Student: The target is a plasmid stabilization protein from Hyphomicrobiales.

Target sequence: MRVELAAKAESDLRDIALFIAADNPARAMSFYEELETACLELARFPERFQVIHSSDGAEIRRRVYGKYVILYRFFKIRIVVLRVVRGSINLDALFDGSDSEI

Starting nanobody sequence: QVQLQESGGGLVQAGGSLRLSCAASGNTSSIFLTGWYRQAPGKEREFVAGITSGGRTKYADSVKGRFTISRDNAKNTVYLQMNSLKPEDTAVYYCAVFTGNSGYLPKNPNYWGQGTQVTVSS

A model of the two together, with the target as the first chain:
Amino acid sequence: MRVELAAKAESDLRDIALFIAADNPARAMSFYEELETACLELARFPERFQVIHSSDGAEIRRRVYGKYVILYRFFKIRIVVLRVVRGSINLDALFDGSDSEI
Amino acid sequence: QVQLQESGGGLVQAGGSLRLSCAASGNTSSIFLTGWYRQAPGKEREFVAGITSGGRTKYADSVKGRFTISRDNAKNTVYLQMNSLKPEDTAVYYCAVFTGNSGYLPKNPNYWGQGTQVTVSS
Repeated sequence: MRVELAAKAESDLRDIALFIAADNPARAMSFYEELETACLELARFPERFQVIHSSDGAEIRRRVYGKYVILYRFFKIRIVVLRVVRGSINLDALFDGSDSEI
Repeated sequence: QVQLQESGGGLVQAGGSLRLSCAASGNTSSIFLTGWYRQAPGKEREFVAGITSGGRTKYADSVKGRFTISRDNAKNTVYLQMNSLKPEDTAVYYCAVFTGNSGYLPKNPNYWGQGTQVTVSS
């Protein structure tokens, strides 16, 4: 089972770290690593998290991690992390048609 | 693993400009974020500006519109352009780099420069 982070998810992780680094540089490092680990852990029982969107046979699932959500797709033996965003963000706006990678 | 050299500090009159440089050497490919921080005498260190390896920036409210952070990847150098300087900008300025995961949590402290003095006279 392979977990890959899409370019936008990698950017999300860096942007989160930048946000935290303004107040707590050490925590920015540790939380970056926590989120990365939480993404990699999706390889274990990838179907255990809720499907939140389905289009063209593609299912997007959500894992909650603290105040953040990890959005990912699972297909066959591949997991692609699409986004890592604040849980307060409007998820419907993320799916508003412009890009399947969201 | 990463060595940092700050430069560009000095004495300048209020309203003036300075450009700080943070040159990184060593294992620089793992750097995902570089930040500038400053510390005035008797005060806590505070964030000034940061830039991700992807180009996203963030500024403290007190410097927004006056300071610009940028990166030259060919030189492995991050710059802080400081315009419209005020006496309250007087501080030692430090750069810090955030490197990729070593596989352990909590992560080691960031790499920090030795600091460069900026003094703004009225």

Tutor: Every structure and binding effect we discuss is computed, not measured.

Student: What happens in the first round, with binder Ser53 to Asp and Ser102 to Gly?

Tutor: Ser53, in CDR2, hydrogen-bonds to target Arg14, while Ser102, in CDR3, grazes target Glu33. The pair is predicted to be neutral, so the starting design remains our baseline. Asp53 forms a salt bridge with Arg14, and Gly102 makes no lasting contact. The cost of stripping water from the charges may offset their attraction.

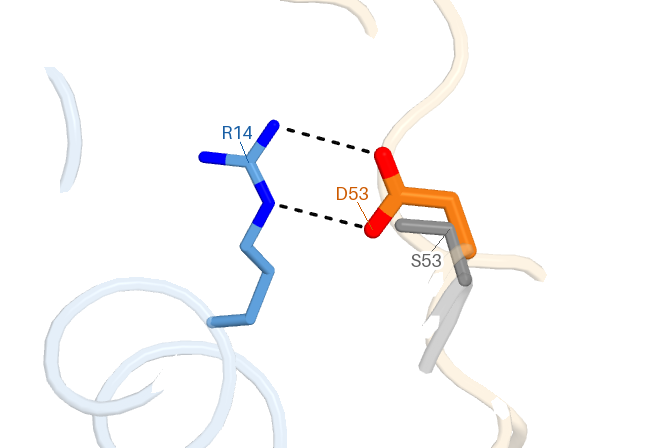
Binder Ser53 to Asp beside target Arg14, with the old side chain gray, the new one orange and the target blue. The close-ups each come from a single predicted structure, whose polar contacts are dashed; a bond that most other predictions lack is treated as absent in the text.

Student: And binder Asn101 to Gln?

Tutor: This CDR3 residue only brushes target Glu33 and Glu36. The mutation is predicted to be strongly deleterious. The nanobody can no longer be placed reliably on the target, which such faint contacts do not explain.

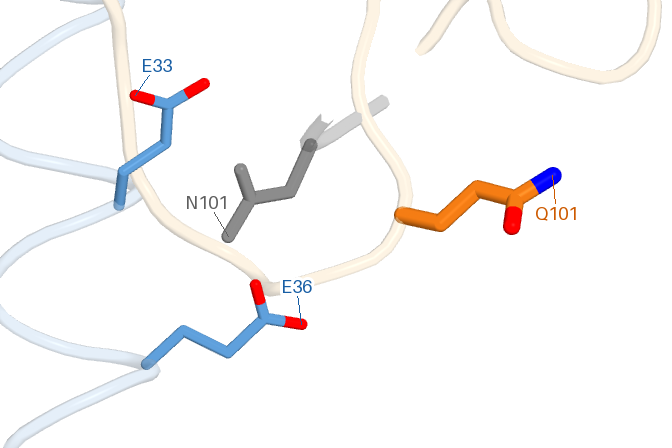
Binder Asn101 to Gln, overlaid on the baseline pose, with target Glu33 and Glu36.

Student: What about binder Lys58 to Pro?

Tutor: Lys58, in CDR2, lies against target Leu18, Phe19 and Ala22. Proline is predicted to be highly deleterious, and no convincing binding mode emerges. It probably cannot cover this nonpolar patch as lysine's long hydrocarbon stem does, and it may distort the backbone.

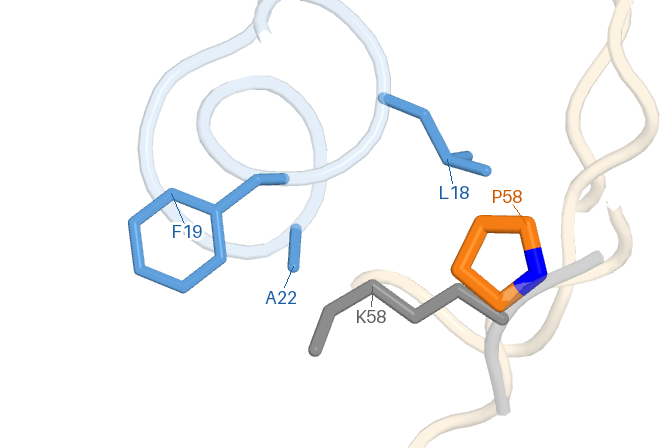
Binder Lys58 to Pro, overlaid on the baseline pose, with target Leu18, Phe19 and Ala22.

Student: How does binder Leu33 to Thr fare?

Tutor: Leu33, in CDR1, rests on target Ala17 and Leu18. The prediction is strongly deleterious, with the binder's placement uncertain. Threonine is shorter and more polar, so it likely fits this hydrophobic surface poorly.

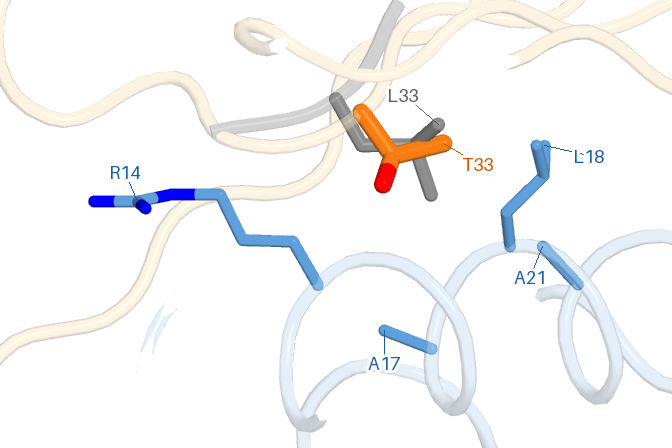
Binder Leu33 to Thr with target Arg14, Ala17, Leu18 and Ala21.

Student: And next door, binder Phe32 to Met?

Tutor: The ring nestles among target Arg14, Ala17, Met29 and Tyr32. Replacing it is predicted to be deleterious. The binder adopts a different pose, with Met32 against target Leu18, suggesting that the broad, rigid ring helps set the orientation.

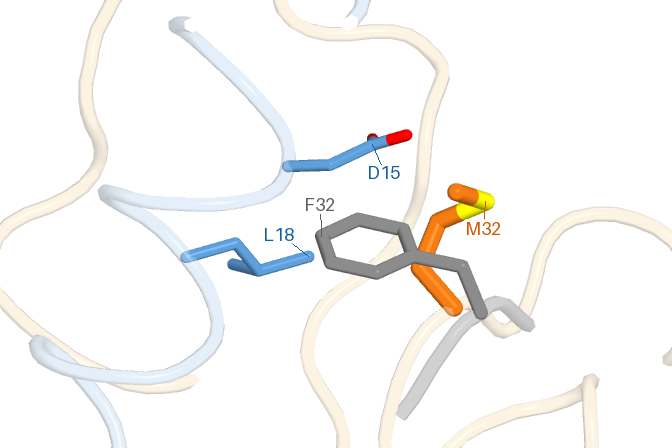
Binder Phe32 to Met with target Asp15 and Leu18.

Student: What if binder Ser53 to Thr comes with Phe98 to Ala?

Tutor: Ser53 has its hydrogen bond to target Arg14, and Phe98, in CDR3, covers target Ala21, Pro25 and Met29. Together the mutations are predicted to be severely deleterious, leaving no dependable pose. Crowding by threonine's extra methyl or loss of the ring could be responsible.

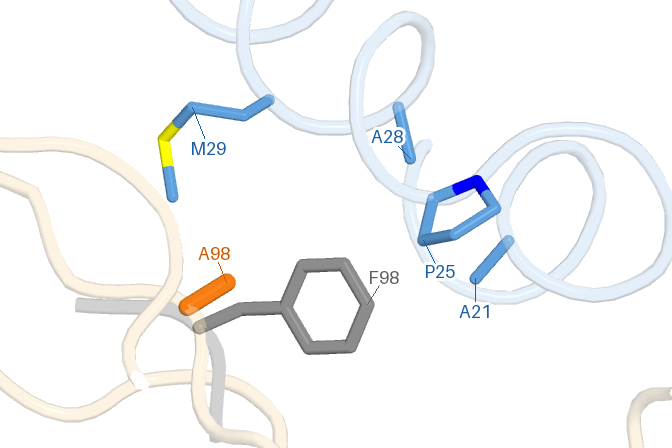
Binder Phe98 to Ala with target Ala21, Pro25, Ala28 and Met29.

Student: How about binder Lys58 to Leu with Leu105 to Tyr?

Tutor: Lys58 spans target Leu18, Phe19 and Ala22, whereas Leu105, in CDR3, has no stable contact. This round is predicted to be strongly deleterious, and the complex is poorly defined. Branched leucine may fit worse than flexible lysine, but the tyrosine could also be at fault.

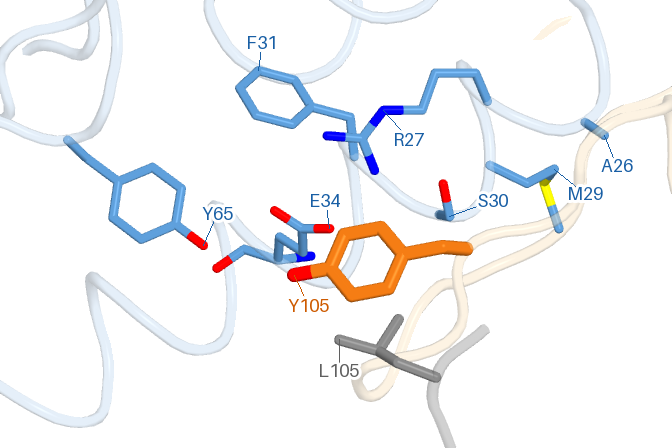
Binder Leu105 to Tyr, overlaid on the baseline pose, with target residues including Met29, Ser30 and Glu34.

Student: And binder Ser53 to Asn with Leu105 to Phe?

Tutor: Of the original pair, only Ser53 engages the target, at Arg14. The combination is predicted to be deleterious. Asn53 keeps the hydrogen bond and also leans on Arg14, while Phe105 finds no steady partner, so the contacts leave the decline unexplained.

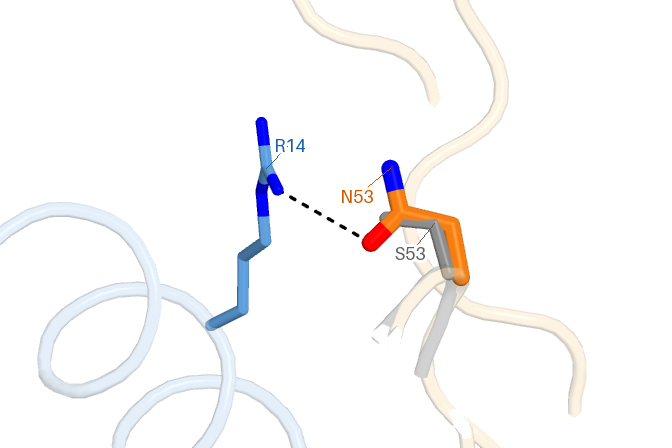
Binder Ser53 to Asn with target Arg14.

Student: Suppose binder Leu105 to Phe is paired with Thr57 to Glu?

Tutor: Thr57, in CDR2, just skims target Leu18, and Leu105 has no regular contact. The predicted effect is neutral, and the baseline stands. Both new residues stay just as peripheral. Since Phe105 is tolerated here, Asn53 becomes the likelier cause of the previous result.

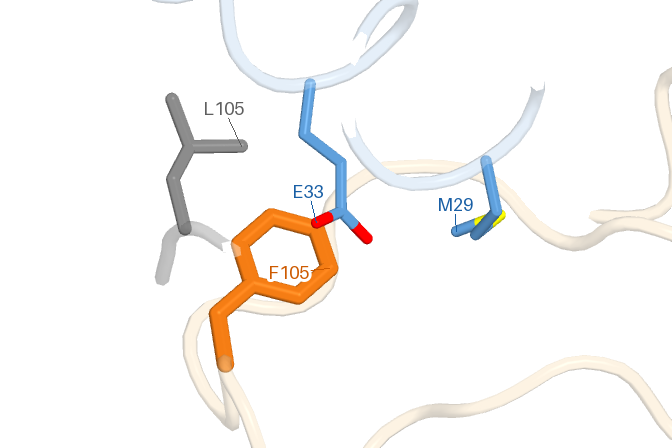
Binder Leu105 to Phe with target Met29 and Glu33.

Student: What comes of binder Phe98 to Ala with Thr99 to Lys?

Tutor: Phe98 sits on target Ala21, Pro25 and Met29, and its CDR3 neighbor Thr99 grazes that methionine. The pair is predicted to be neutral and is not kept. Ala98 retains only Met29, Lys99 brushes target Met29 and Glu33, and binder Asn110 gains a hydrogen bond to the backbone of target Pro25. That bond may compensate for the missing ring, whose loss need not explain the earlier round with Thr53.

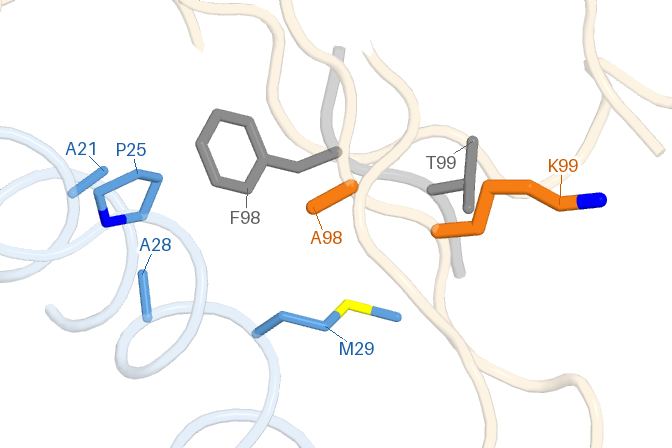
Binder Phe98 to Ala and Thr99 to Lys with target Ala21, Pro25, Ala28 and Met29.

Student: And binder Leu33 to Tyr?

Tutor: This is the leucine on target Ala17 and Leu18. Tyrosine is predicted to be highly deleterious, with no trustworthy docking arrangement. Taken with threonine, that suggests a snug site suited to a medium-sized nonpolar side chain.

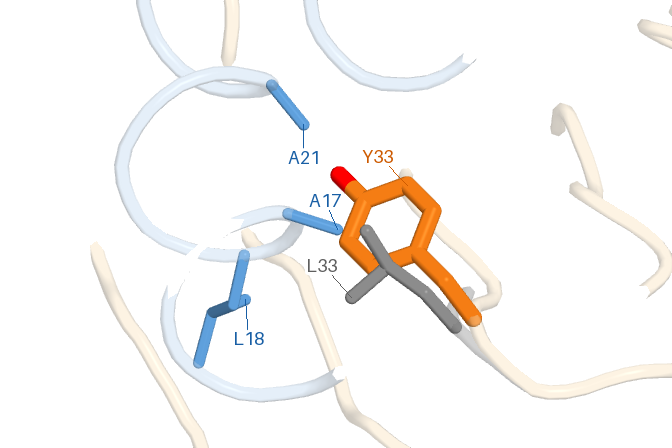
Binder Leu33 to Tyr with target Ala17, Leu18 and Ala21.

Student: What about binder Phe32 to Leu plus Tyr104 to Arg?

Tutor: Phe32 contacts target Arg14, Ala17, Met29 and Tyr32, while Tyr104, in CDR3, scarcely reaches target Glu33. A deleterious effect is predicted. The pose changes, Leu32 moves onto target Leu18, and Arg104 holds no contact. The resemblance to Met32 points to the lost ring, though Arg104 may contribute.

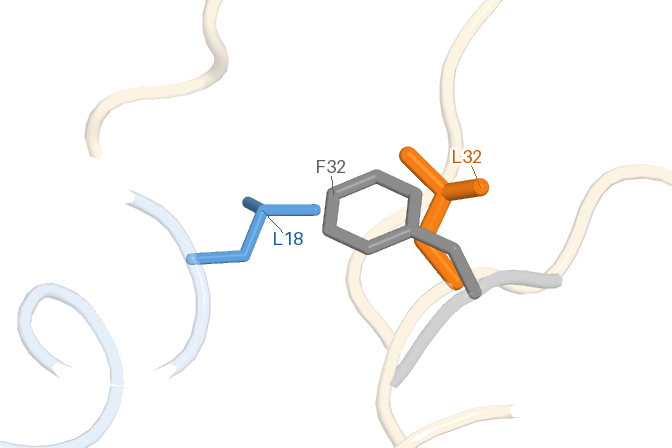
Binder Phe32 to Leu with target Leu18.

Student: How do binder Phe98 to Leu and Asn101 to Leu fare?

Tutor: Phe98 covers target Ala21, Pro25 and Met29, and Asn101 lightly meets target Glu33 and Glu36. These mutations are predicted to be strongly deleterious, and no reliable pose remains. I suspect position 101, since glutamine alone is similarly disruptive there, but the two effects are not separated.

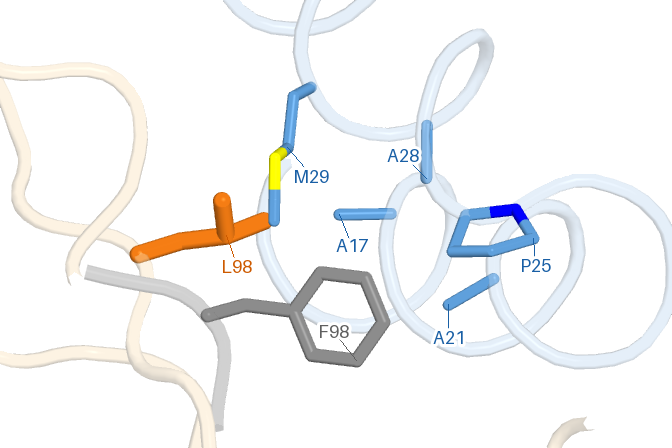
Binder Phe98 to Leu with target residues including Ala21, Pro25 and Met29.

Student: And binder Arg56 to Ser with Lys107 to Pro?

Tutor: Arg56, in CDR2, lies across target Asp15 and Leu18 and forms a salt bridge with the aspartate. Lys107, in CDR3, grazes target Glu33. The pair is predicted to be beneficial and becomes the baseline. Ser56 hydrogen-bonds to Asp15, and Pro107 settles against Glu33. Binder Asn110 gains a hydrogen bond to the backbone of target Pro25, while binder Lys58 leaves target Phe19. Proline may steady the loop, and serine may be less costly to immobilize than arginine, but neither can be credited alone.

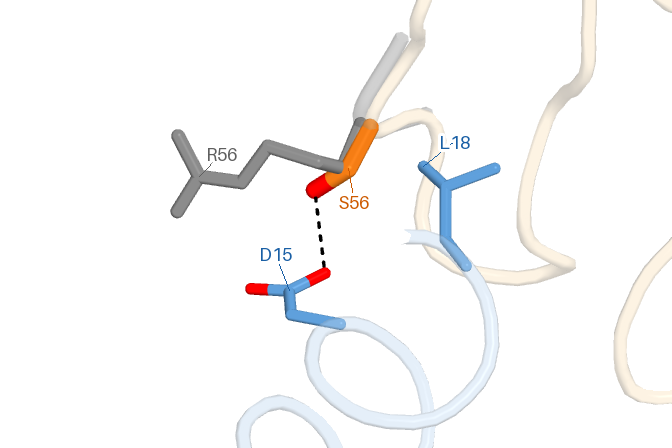
Binder Arg56 to Ser with target Asp15 and Leu18.

Student: From there, what about binder Ser53 to Thr and Ser56 to Tyr?

Tutor: These serines hydrogen-bond to target Arg14 and Asp15, respectively. Changing both is predicted to be severely deleterious, leaving the binding geometry unresolved. Larger side chains may crowd this polar corner. Both rounds with Thr53 end this way, though each includes another mutation.

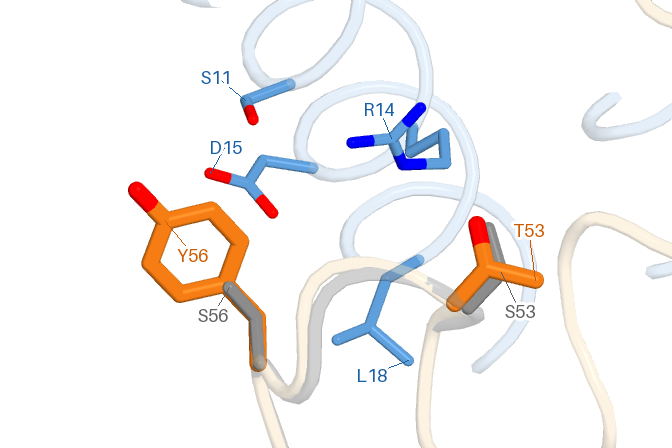
Binder Ser53 to Thr and Ser56 to Tyr, overlaid on the baseline pose, with target Ser11, Arg14, Asp15 and Leu18.

Student: What does binder Thr99 to Gln do?

Tutor: In this baseline, Thr99 makes glancing contact with target Met29 and Glu33. Glutamine is predicted to be beneficial and is carried forward. It touches the same residues just as lightly, and binder Asn110 loses its hydrogen bond to target Pro25, so the contacts do not account for the gain.

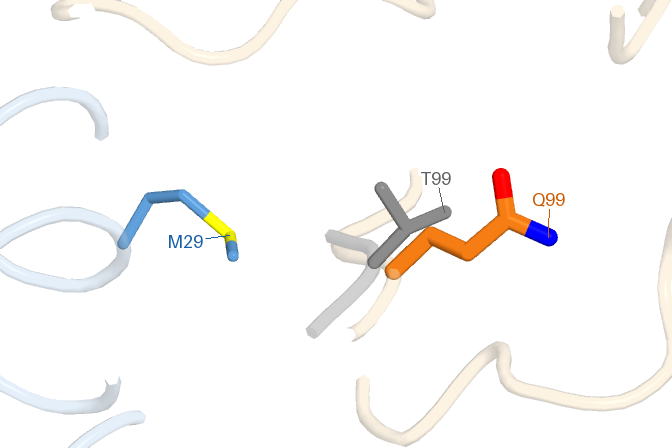
Binder Thr99 to Gln with target Met29.

Student: And binder Thr52 to Asp with Thr57 to Ser?

Tutor: In CDR2, Thr52 presses against target Arg14 and Leu18, and Thr57 skims that leucine. The pair is predicted to be strongly deleterious. Ser57 stays marginal. Asp52 forms a salt bridge with Arg14, but gives up Leu18 and sits close to the negative charge of target Asp15. Binder Ser53 and Ser56 both lose their hydrogen bonds to the target. Repulsion and lost contacts probably outweigh the new bridge.

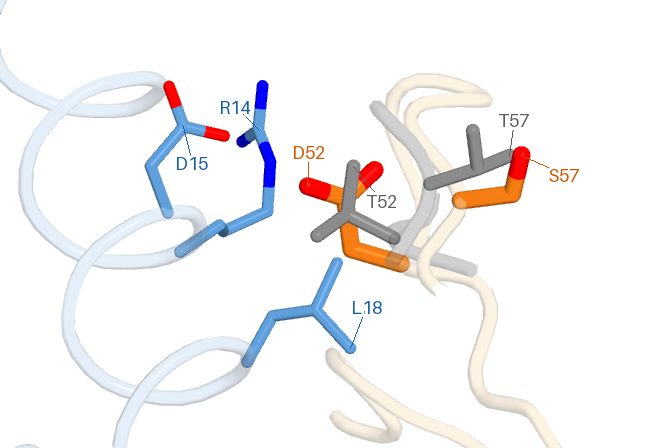
Binder Thr52 to Asp and Thr57 to Ser with target Arg14, Asp15 and Leu18.

Student: Which design is best overall?

Tutor: The nanobody carrying Arg56 to Ser, Lys107 to Pro and Thr99 to Gln. Relative to the start, the combination is predicted to be strongly beneficial, and its interface is modelled with confidence.

Final sequence: QVQLQESGGGLVQAGGSLRLSCAASGNTSSIFLTGWYRQAPGKEREFVAGITSGGSTKYADSVKGRFTISRDNAKNTVYLQMNSLKPEDTAVYYCAVFQGNSGYLPPNPNYWGQGTQVTVSS

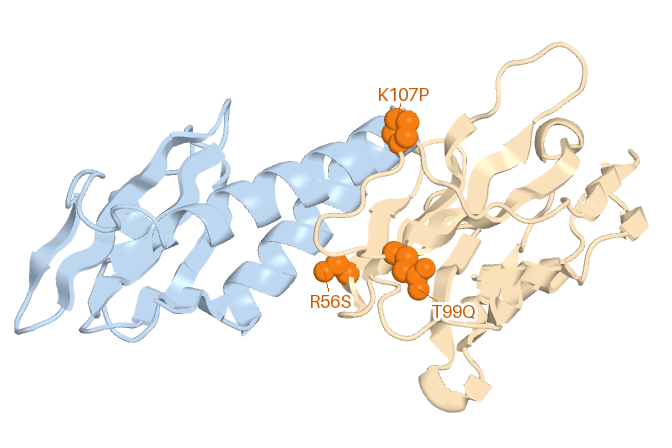
The final complex, with the target pale blue, the binder pale orange and the side chains that differ from the start as orange spheres.

Student: So what does this target want from a binder?

Tutor: The predictions favor nonpolar cover for its helical surface: aromatic Phe32 against target Arg14, Ala17, Met29 and Tyr32, medium-sized Leu33 on target Ala17 and Leu18, and long Lys58 over target Leu18 and Ala22. Binder Phe98 covers target Pro25 and Met29, although alanine is tolerated there alongside Lys99. In the unvaried framework, Tyr37 hydrogen-bonds to the backbone of target Ala21 and joins Trp112 on target Pro25, while Phe47 meets target Ala22.

Near target Arg14 and Asp15, they favor small, uncharged polar side chains: binder Thr52, Ser53 and Ser56. In CDR3, they favor keeping Asn101 and adding Gln99 and Pro107, the proline judged only together with Ser56.

They argue against removing the binder's ring at 32, putting threonine or tyrosine at 33, or placing proline at 58. Less certainly, because those mutations come in pairs, they disfavor threonine or asparagine at 53, tyrosine at 56, and an acid at 52, where reaching target Arg14 also means approaching target Asp15.